An arginine stands out on the surface of this target, the methylated-DNA-[protein]-cysteine S-methyltransferase DNA binding domain-containing protein from Actinomycetota. Its side chain offers both a charged tip and a long nonpolar stem, and the starting design, an 87-residue minibinder, gathers around it. All structures and binding effects described here are predicted by computer, and none is measured in a laboratory.

Target sequence: MDDAYLEAVLDLVATIPPGRAMTYGTVAEVVAERFVAAGEPARGGPRQVGHVMARAGGDVPWWRVVNASGAPPARHLQRALAELRAEATPLVADGTRVALRRAIWFPDEPG

Starting binder: EPVIQLLDADDPRFFRRFLRRMRRLEARGISEKSFRKHVYIFLKILEAARPGYVPPAGAEYPDEPAAYGDGNERLNRAVAEVRAALA

This is the structural model for those sequences.
């Protein structure tokens, strides 16, 4: 795993506000856009973001990155849900997933 | 047959928010491939919000690259919907 890609993913995830979330796919696209903006080829994907989070996500708010269904990582599901609830992140009615229509965060969005 | 309108009928504010983001991304020159990926992710979020949605089983990172391809007719229609709304 390339250290530059790992750092770009972690830098972005560190900026997700409490009560908001991104998907592995939206993280991947923002990171790829940042590489292109820096004059480099677009690189990475949602699977690679997942690998970064599994390897090195411990120092960032990893529970704010979920799949497109809003589901947190299965191996840390209960811990992620506890963190999301503590931040008042909108969850679906049964409490098992993030309600992404309300919670999704786009980094370039004003306000 | 509008895909996005059927999925997002109850609250169009999310689609409008998505369109504002897509307009900013277009102004910065995103590729056609990236455009399709953003639309795909948006569709998945809408699907997951529907009553009765059951997530796929298992621990899953996300979406396979083949899902963004030209053979995904539902995605093709959604892309056309988004482009028409941006025009």
């Amino acid at each position: 795993m390339d250290d530059a890609y790992l750092e770009a993913v972690l830098d972005l995830v560190a900026t997700i506000p409490p009560g908001r979330a991104m998907t592995y796919g939206t993280v991947a696209e923002v990171v790829a856009e940042r590489f292109v903006a820096a004059g480099e080829p677009a690189r990475g994907g949602p699977r690679q973001v997942g690998h970064v989070m599994a390897r090195a996500g411990g120092d960032v708010p990893w529970w704010r990155v979920v799949n497109a269904s809003g589901a947190p990582p299965a191996r840390h599901l209960q811990r992620a849900l506890a963190e999301l609830r503590a931040e008042a992140t909108p969850l679906v009615a049964d409490g098992t997933r993030v309600a992404l229509r309300r919670a999704i965060w786009f980094p370039d969005e004003p306000g | 047959e509008p895909v996005i309108q059927l999925l997002d009928a109850d609250d169009p504010r999310f689609f409008r928010r998505f369109l504002r983001r897509m307009r900013r991304l277009e102004a910065r020159g995103i590729s056609e491939k990236s455009f399709r990926k953003h639309v795909y992710i948006f569709l998945k979020i809408l699907e997951a919000a529907r009553p009765g949605y059951v997530p796929p089983a298992g621990a899953e990172y996300p979406d396979e690259p083949a899902a963004y391809g030209d053979g995904n007719e539902r995605l093709n229609r959604a892309v056309a919907e988004v482009r028409a709304a941006l025009a």

That arginine is target R101. The binder's first helix runs from it along target I104 to E109, its second helix crosses target G25, E29 and E33, and the following loop reaches target Y24, P46 and S69. Below, target residues are marked as such, and all others belong to the binder. Each step makes substitutions in the baseline, the best design so far.

Q: R17, in the first helix, forms a salt bridge with target E109, hydrogen-bonds to the backbone of target I104 and touches target F106. L46, in the second, grazes target R101. What does R17M/L46Y do?

A: The modelled interaction gets weaker, so the baseline stays. M17 keeps only nonpolar contact with target I104, while Y46 rests against target R101. Losing the polar links may cost something, but the bulkier tyrosine could equally be responsible.

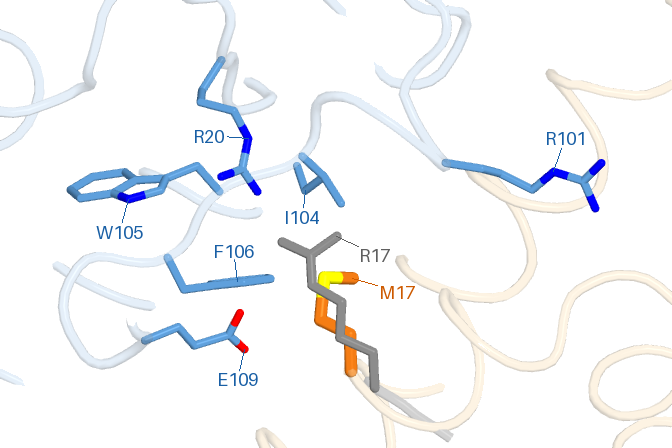
R17M beside target R20, I104, F106 and E109, with the old side chain gray, the new one orange and target residues blue. Each close-up shows one of several predicted models, with close polar atoms joined by dashes; the description keeps to bonds found in a majority of the models.

Q: I41, in the second helix, lies against target G25, and loop residue A59 has no lasting contact. How does I41L/A59S fare?

A: Predicted binding is about the same, and the pair is set aside. L41 reaches target G25, T26 and E29, and S59 brushes target N67. Leucine probably fills much the same role as isoleucine.

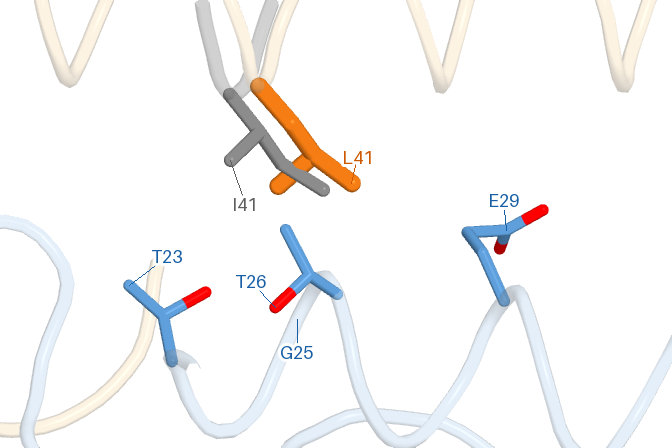
I41L with target T23, G25, T26 and E29.

Q: D8, in the opening loop, pairs with the charge of target R101, while A49 in the second helix sits against that arginine. What follows from D8L/A49L?

A: This is a poorer predicted binder and is dropped. L49 still touches target R101, but L8 makes no stable contact, and Y53 loses its hydrogen bond to target S69. Removing a negative charge near the arginine may hurt, although D11 gains a salt bridge to it. The larger residue at 49 may also shift the fit.

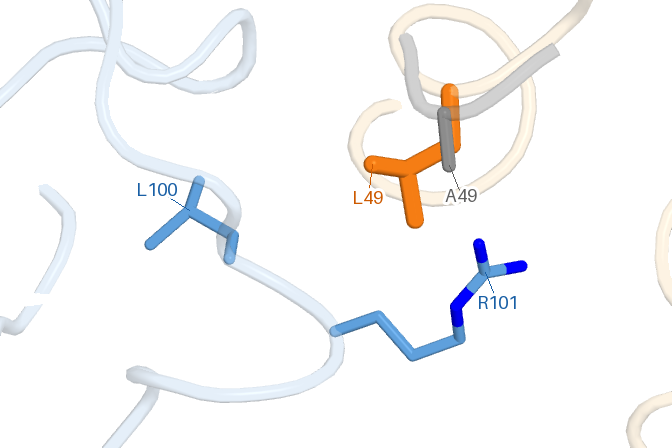
A49L with target L100 and R101.

Q: F14 in the first helix covers target R101 and I104, and I45 in the second meets target L100 and R101. What happens with F14Q/I45T?

A: The modelled interaction gets much weaker, and the baseline stands. The binder cannot be placed reliably, so its new contacts are unknown. Both substitutions make hydrophobic side chains polar, which suggests that this patch anchors the interface, though their shares cannot be separated.

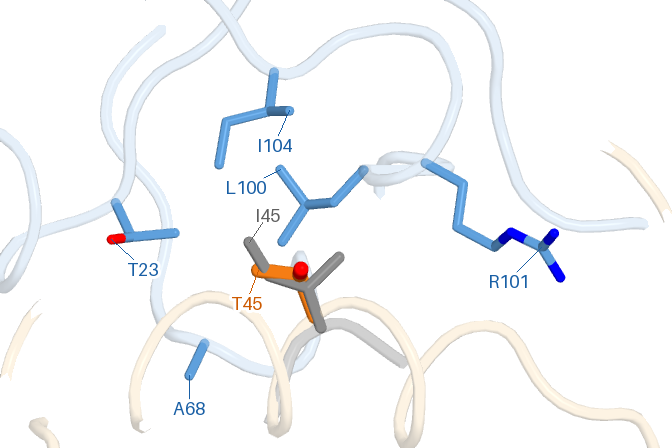
I45T with target T23, A68, L100, R101 and I104.

Q: A48, in the second helix, touches target S69 and bonds through its backbone to target R97. A59 has no regular partner. What comes of A48L/A59E?

A: The result is a poorer predicted binder, and it is discarded. L48 contacts target A68 and S69 but loses the backbone bond, and E59 only skims target N67. The links from Y53 to target S69 and from K37 to target E29 also lose their polar bonds, so leucine may be crowding a close fit.

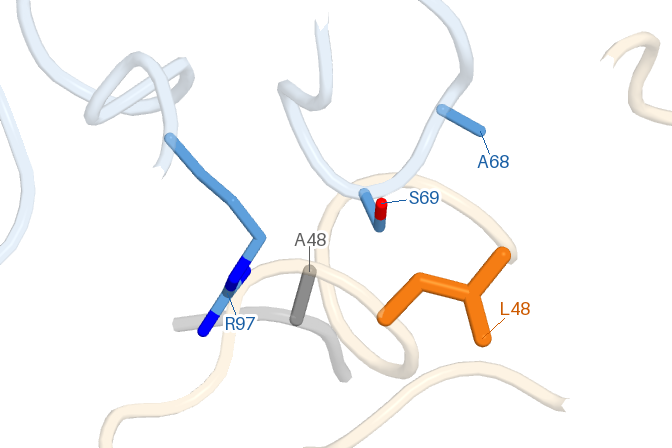
A48L with target A68, S69 and R97.

Q: D11, early in the first helix, makes a backbone hydrogen bond to target R101, and I41 sits over target G25. What is the effect of D11Q/I41Y?

A: The modelled interaction weakens, and neither is kept. Q11 leans on target R101 without that bond, and Y41 covers target G25 and T26. The lost acid may matter, or the ring may be too large where leucine is tolerated.

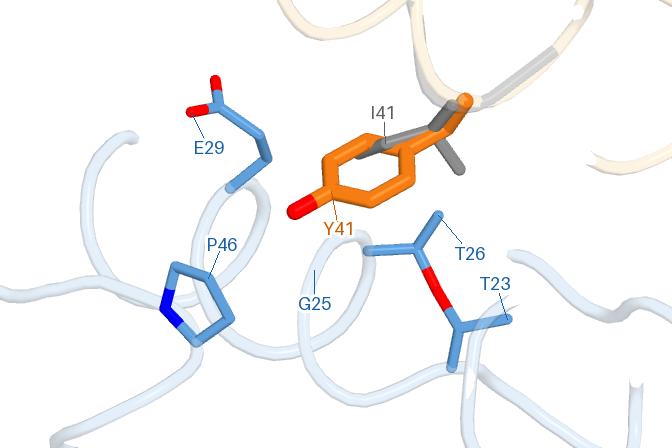
I41Y with target G25, T26, E29 and P46.

Q: F14 rests on target R101 and I104, and loop residue P62 on target Y24 and P46. Where does F14Y/P62D lead?

A: It gives a better predicted binder, which becomes the baseline. Y14 preserves the ring's contacts. D62 moves to target N67 and A68, hydrogen-bonding to the latter's backbone, and neighbouring D63 now meets target R47. A better-seated loop is a plausible cause, though the tyrosine may contribute.

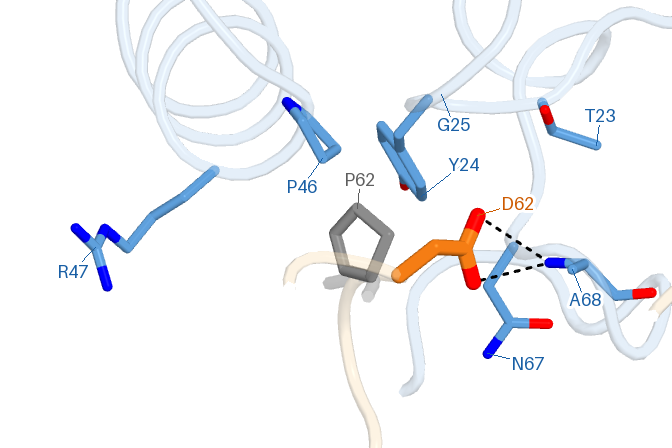
P62D with target Y24, P46, R47, N67 and A68.

Q: R28, in the first helix, now only brushes target E33 and D108. K37, in the second, forms a salt bridge with target E29. What does R28E/K37R do?

A: The modelled interaction is essentially unchanged, so the baseline stays. R37 keeps the bridge, and E28 has no lasting contact. Either positive side chain seems to serve at 37, and position 28 has little to lose in this pose.

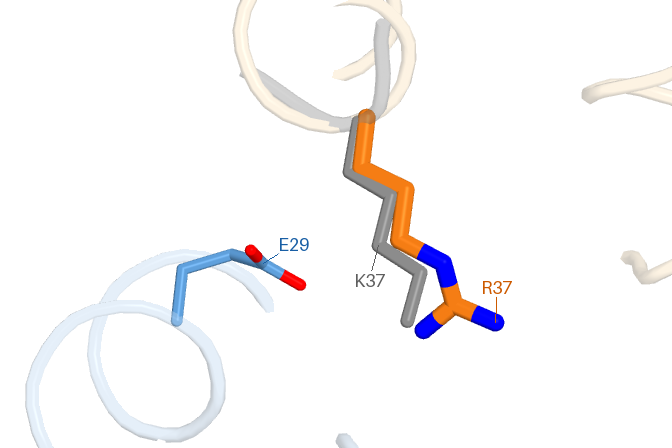
K37R with target E29.

Q: I30, between the first two helices, grazes target E33, while D62 holds target N67 and A68. How does I30H/D62L turn out?

A: It is a far poorer predicted binder and is dropped. H30 finds no stable partner, and L62 scarcely reaches target N67. A leucine side chain cannot hydrogen-bond to the backbone of target A68, which probably explains part of the loss, but H30 may share the blame.

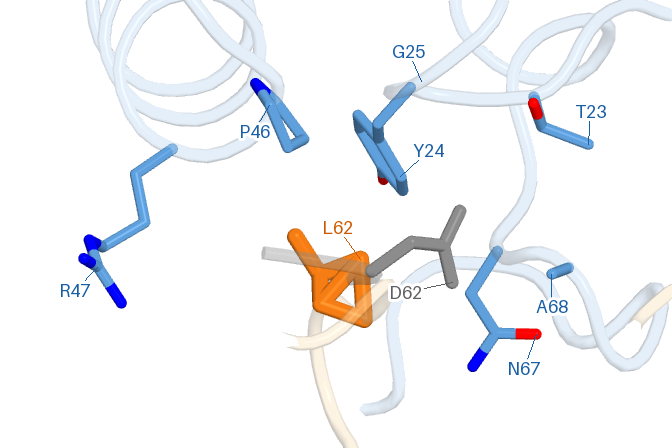
D62L with target Y24, P46, R47, N67 and A68.

Q: I30 lies at the edge of target E33, and K44 in the second helix touches target A68. What about I30N/K44Y?

A: The modelled interaction gets weaker, leaving the baseline in place. N30 makes no regular contact. Y44 spreads over target A68 and S69, while Y53 loses its bond to target S69 and D62 its contact with target N67. The ring may be displacing the loop, and a polar residue at 30 may also cost something.

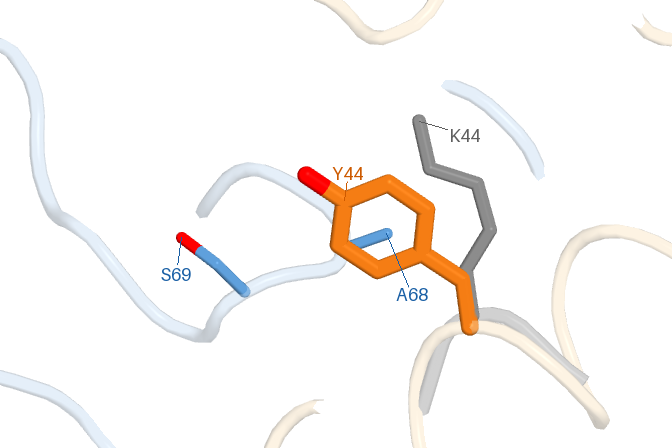
K44Y with target A68 and S69.

Q: L25, in the first helix, just reaches target E33. H38, in the second, hydrogen-bonds to that glutamate and lies against target E29. What does L25R/H38K bring?

A: A poorer predicted binder, which is not kept. Yet R25 forms salt bridges with target E33 and D108, and K38 with target E29 and E33. R24 loses its bridge to target D108 and R17 its contact with target F106, but the contacts do not clearly explain the result.

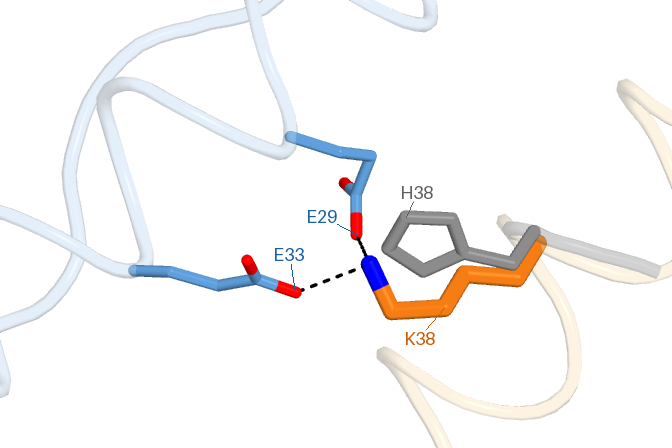
H38K with target E29 and E33.

Q: R17 links to target I104, F106 and E109, but sits near the like charge of target R20. Loop residue E60 lightly touches target Y24, N67, P73 and R75. How does R17Q/E60M compare?

A: Predicted binding holds about level, and the baseline stays. Q17 makes only glancing contacts, while M60 bonds through its backbone to target N67. Relief of charge repulsion or the new bond may offset the lost links, so R17 does not appear indispensable.

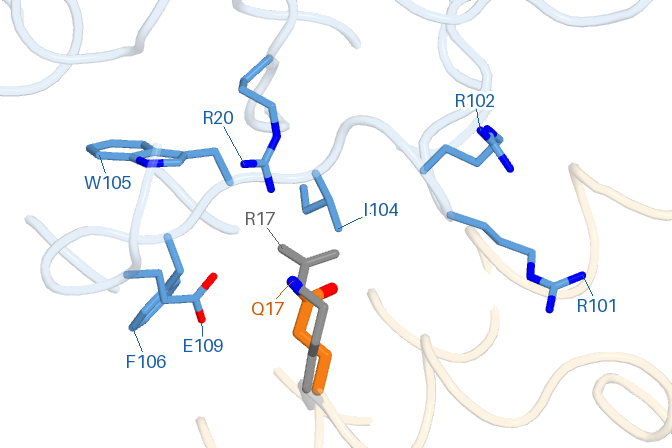
R17Q with target R20, I104, F106 and E109.

Q: R21, in the first helix, bridges to target E33 and D108 and rests on target F106. The backbone of A59 now bonds to target N67. What happens with R21F/A59K?

A: The modelled interaction gets stronger, and both substitutions enter the baseline. F21 lies against target F106 and P107, and K59 keeps the backbone bond. Y14 and F18 also close on target F106, while R24 bonds to the backbone of target P107. An aromatic cluster plausibly outweighs the lost salt bridges, though K59 may help too.

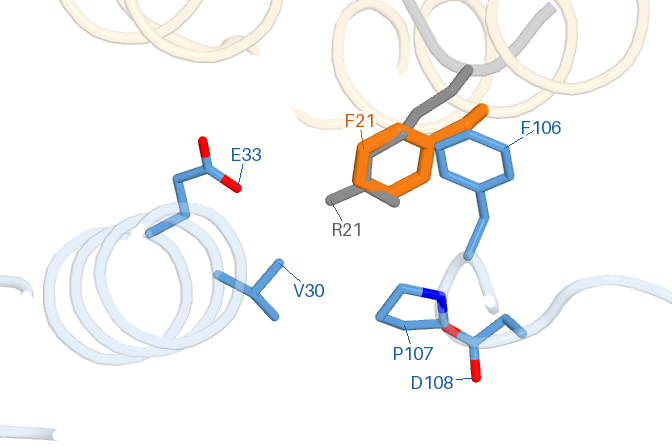
R21F with target E33, F106, P107 and D108.

Q: Neither L7 in the opening loop nor A27 in the first helix has a lasting target contact. What does L7R/A27R do?

A: The design is a better predicted binder and becomes the baseline. Neither arginine engages the target steadily. D10 gains a salt bridge with target R101 and contact with target R102, while D11 loses its backbone bond to target R101. The benefit seems indirect, and the contacts leave its cause open.

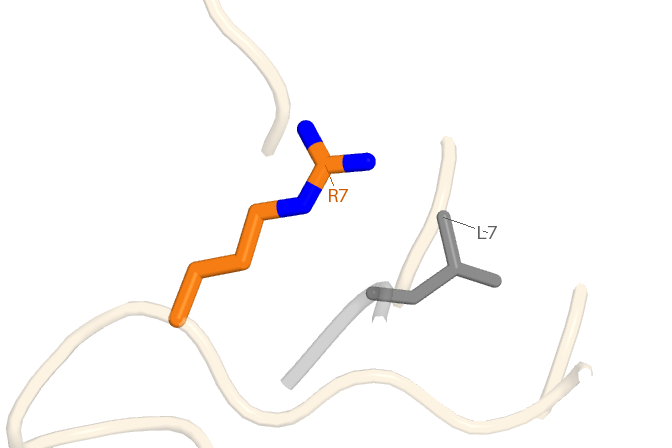
L7R, with the old binder laid onto the new pose and no target residue near enough to draw.

Q: In the first helix, F18 touches target F106, and R28 now pairs with target D108. What comes of F18L/R28N?

A: The modelled interaction weakens, so both are dropped. L18 still meets target F106, but N28 has no partner, and D10 lets go of target R101 and R102. Leucine may fill the aromatic cluster less well. The lost bridge at 28 may also count, although glutamate is tolerated there in an earlier baseline.

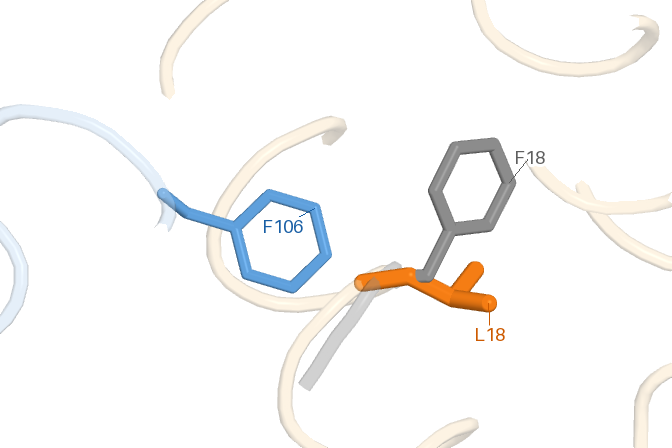
F18L with target F106.

Q: Y14 spans target R101, I104 and F106, while R17 engages target I104, F106 and E109. How does Y14V/R17Y fare?

A: It makes a poorer predicted binder and is set aside. V14 reaches only target R101, and Y17 only target F106, so neither covers target I104. Since glutamine is tolerated at 17, losing the ring at 14 is the likelier cause, though this step does not isolate it.

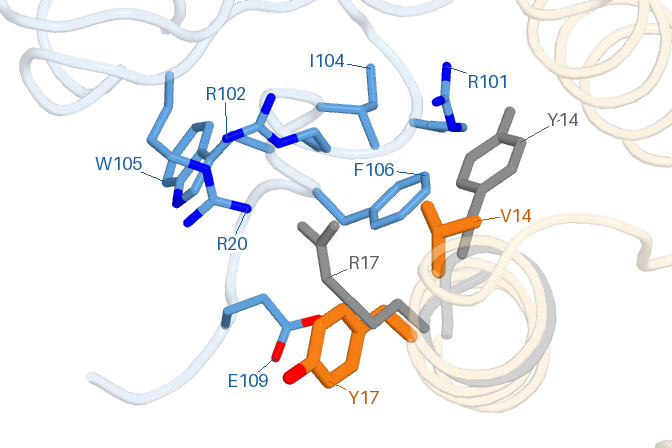
Y14V/R17Y with target R101, I104, F106 and E109.

Q: D10, in the first helix, touches target R102 and bridges to target R101. Loop residue D63 touches target P46 and bridges to target R47. What follows from D10W/D63V?

A: The modelled interaction gets weaker, and the baseline stands. W10 rests on target R101 and V63 on target P46 and R47, but their salt bridges are gone, as are those from D8 and D11 to target R101. Nonpolar contact apparently does not replace charge pairing here.

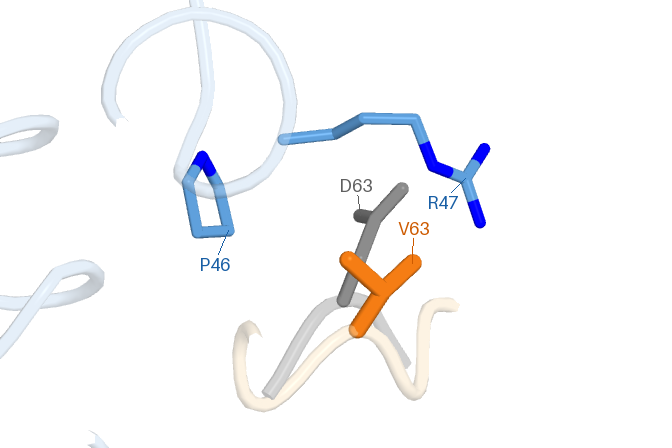
D63V with target P46 and R47.

Q: R28 pairs with target D108, and E60 hydrogen-bonds to target N67 and A74. What is the effect of R28K/E60Q?

A: Predicted binding hardly moves, and the pair is not kept. K28 preserves the salt bridge, while Q60 trades the hydrogen bonds for contact with target P73. Lysine seems to stand in for arginine, and position 60 appears tolerant.

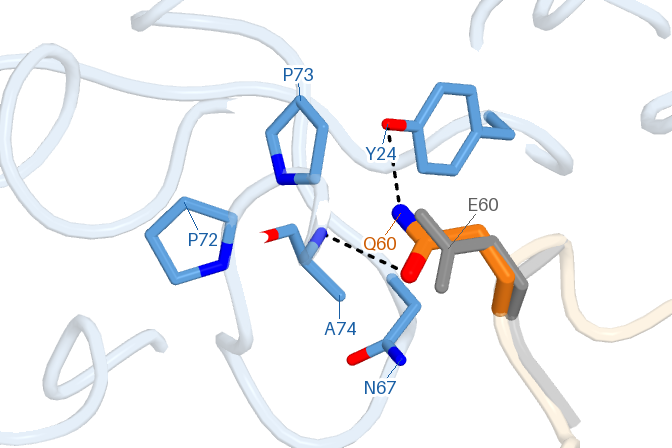
E60Q with target Y24, N67, P73 and A74.

The best design carries L7R/F14Y/R21F/A27R/A59K/P62D. It is a far better predicted binder than the start, and its interface is modelled with confidence.

Final binder: EPVIQLRDADDPRYFRRFLRFMRRLERRGISEKSFRKHVYIFLKILEAARPGYVPPAGKEYDDEPAAYGDGNERLNRAVAEVRAALA

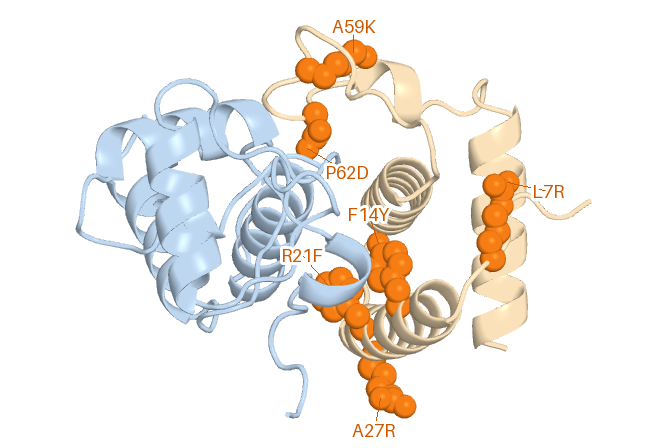
The final complex, with the target pale blue, the binder pale orange and the side chains that differ from the start as orange spheres.

The predictions favor a hydrophobic centre, with an aromatic ring at 14 and isoleucine at 45 against target L100, R101 and I104, and phenylalanines at 18 and 21 around target F106. They also favor acids facing the target's arginines: D8, D10 and D11 at target R101, and D63 at target R47. In the loop, aspartate at 62 suits the backbone of target A68, and Y53 supplies a hydrogen bond to target S69. Lysine or arginine serves at 37 and 28, opposite target E29 and D108.

The predictions disfavor polar or small replacements in the hydrophobic centre, nonpolar replacements for those acids, and polar residues at 30. Added bulk at 41, 44, 46, 48 or 49 in the second helix also accompanies weaker modelled binding, and extra salt bridges around target E33 bring no assured gain. Because every substitution comes paired with another, each of these preferences remains an inference.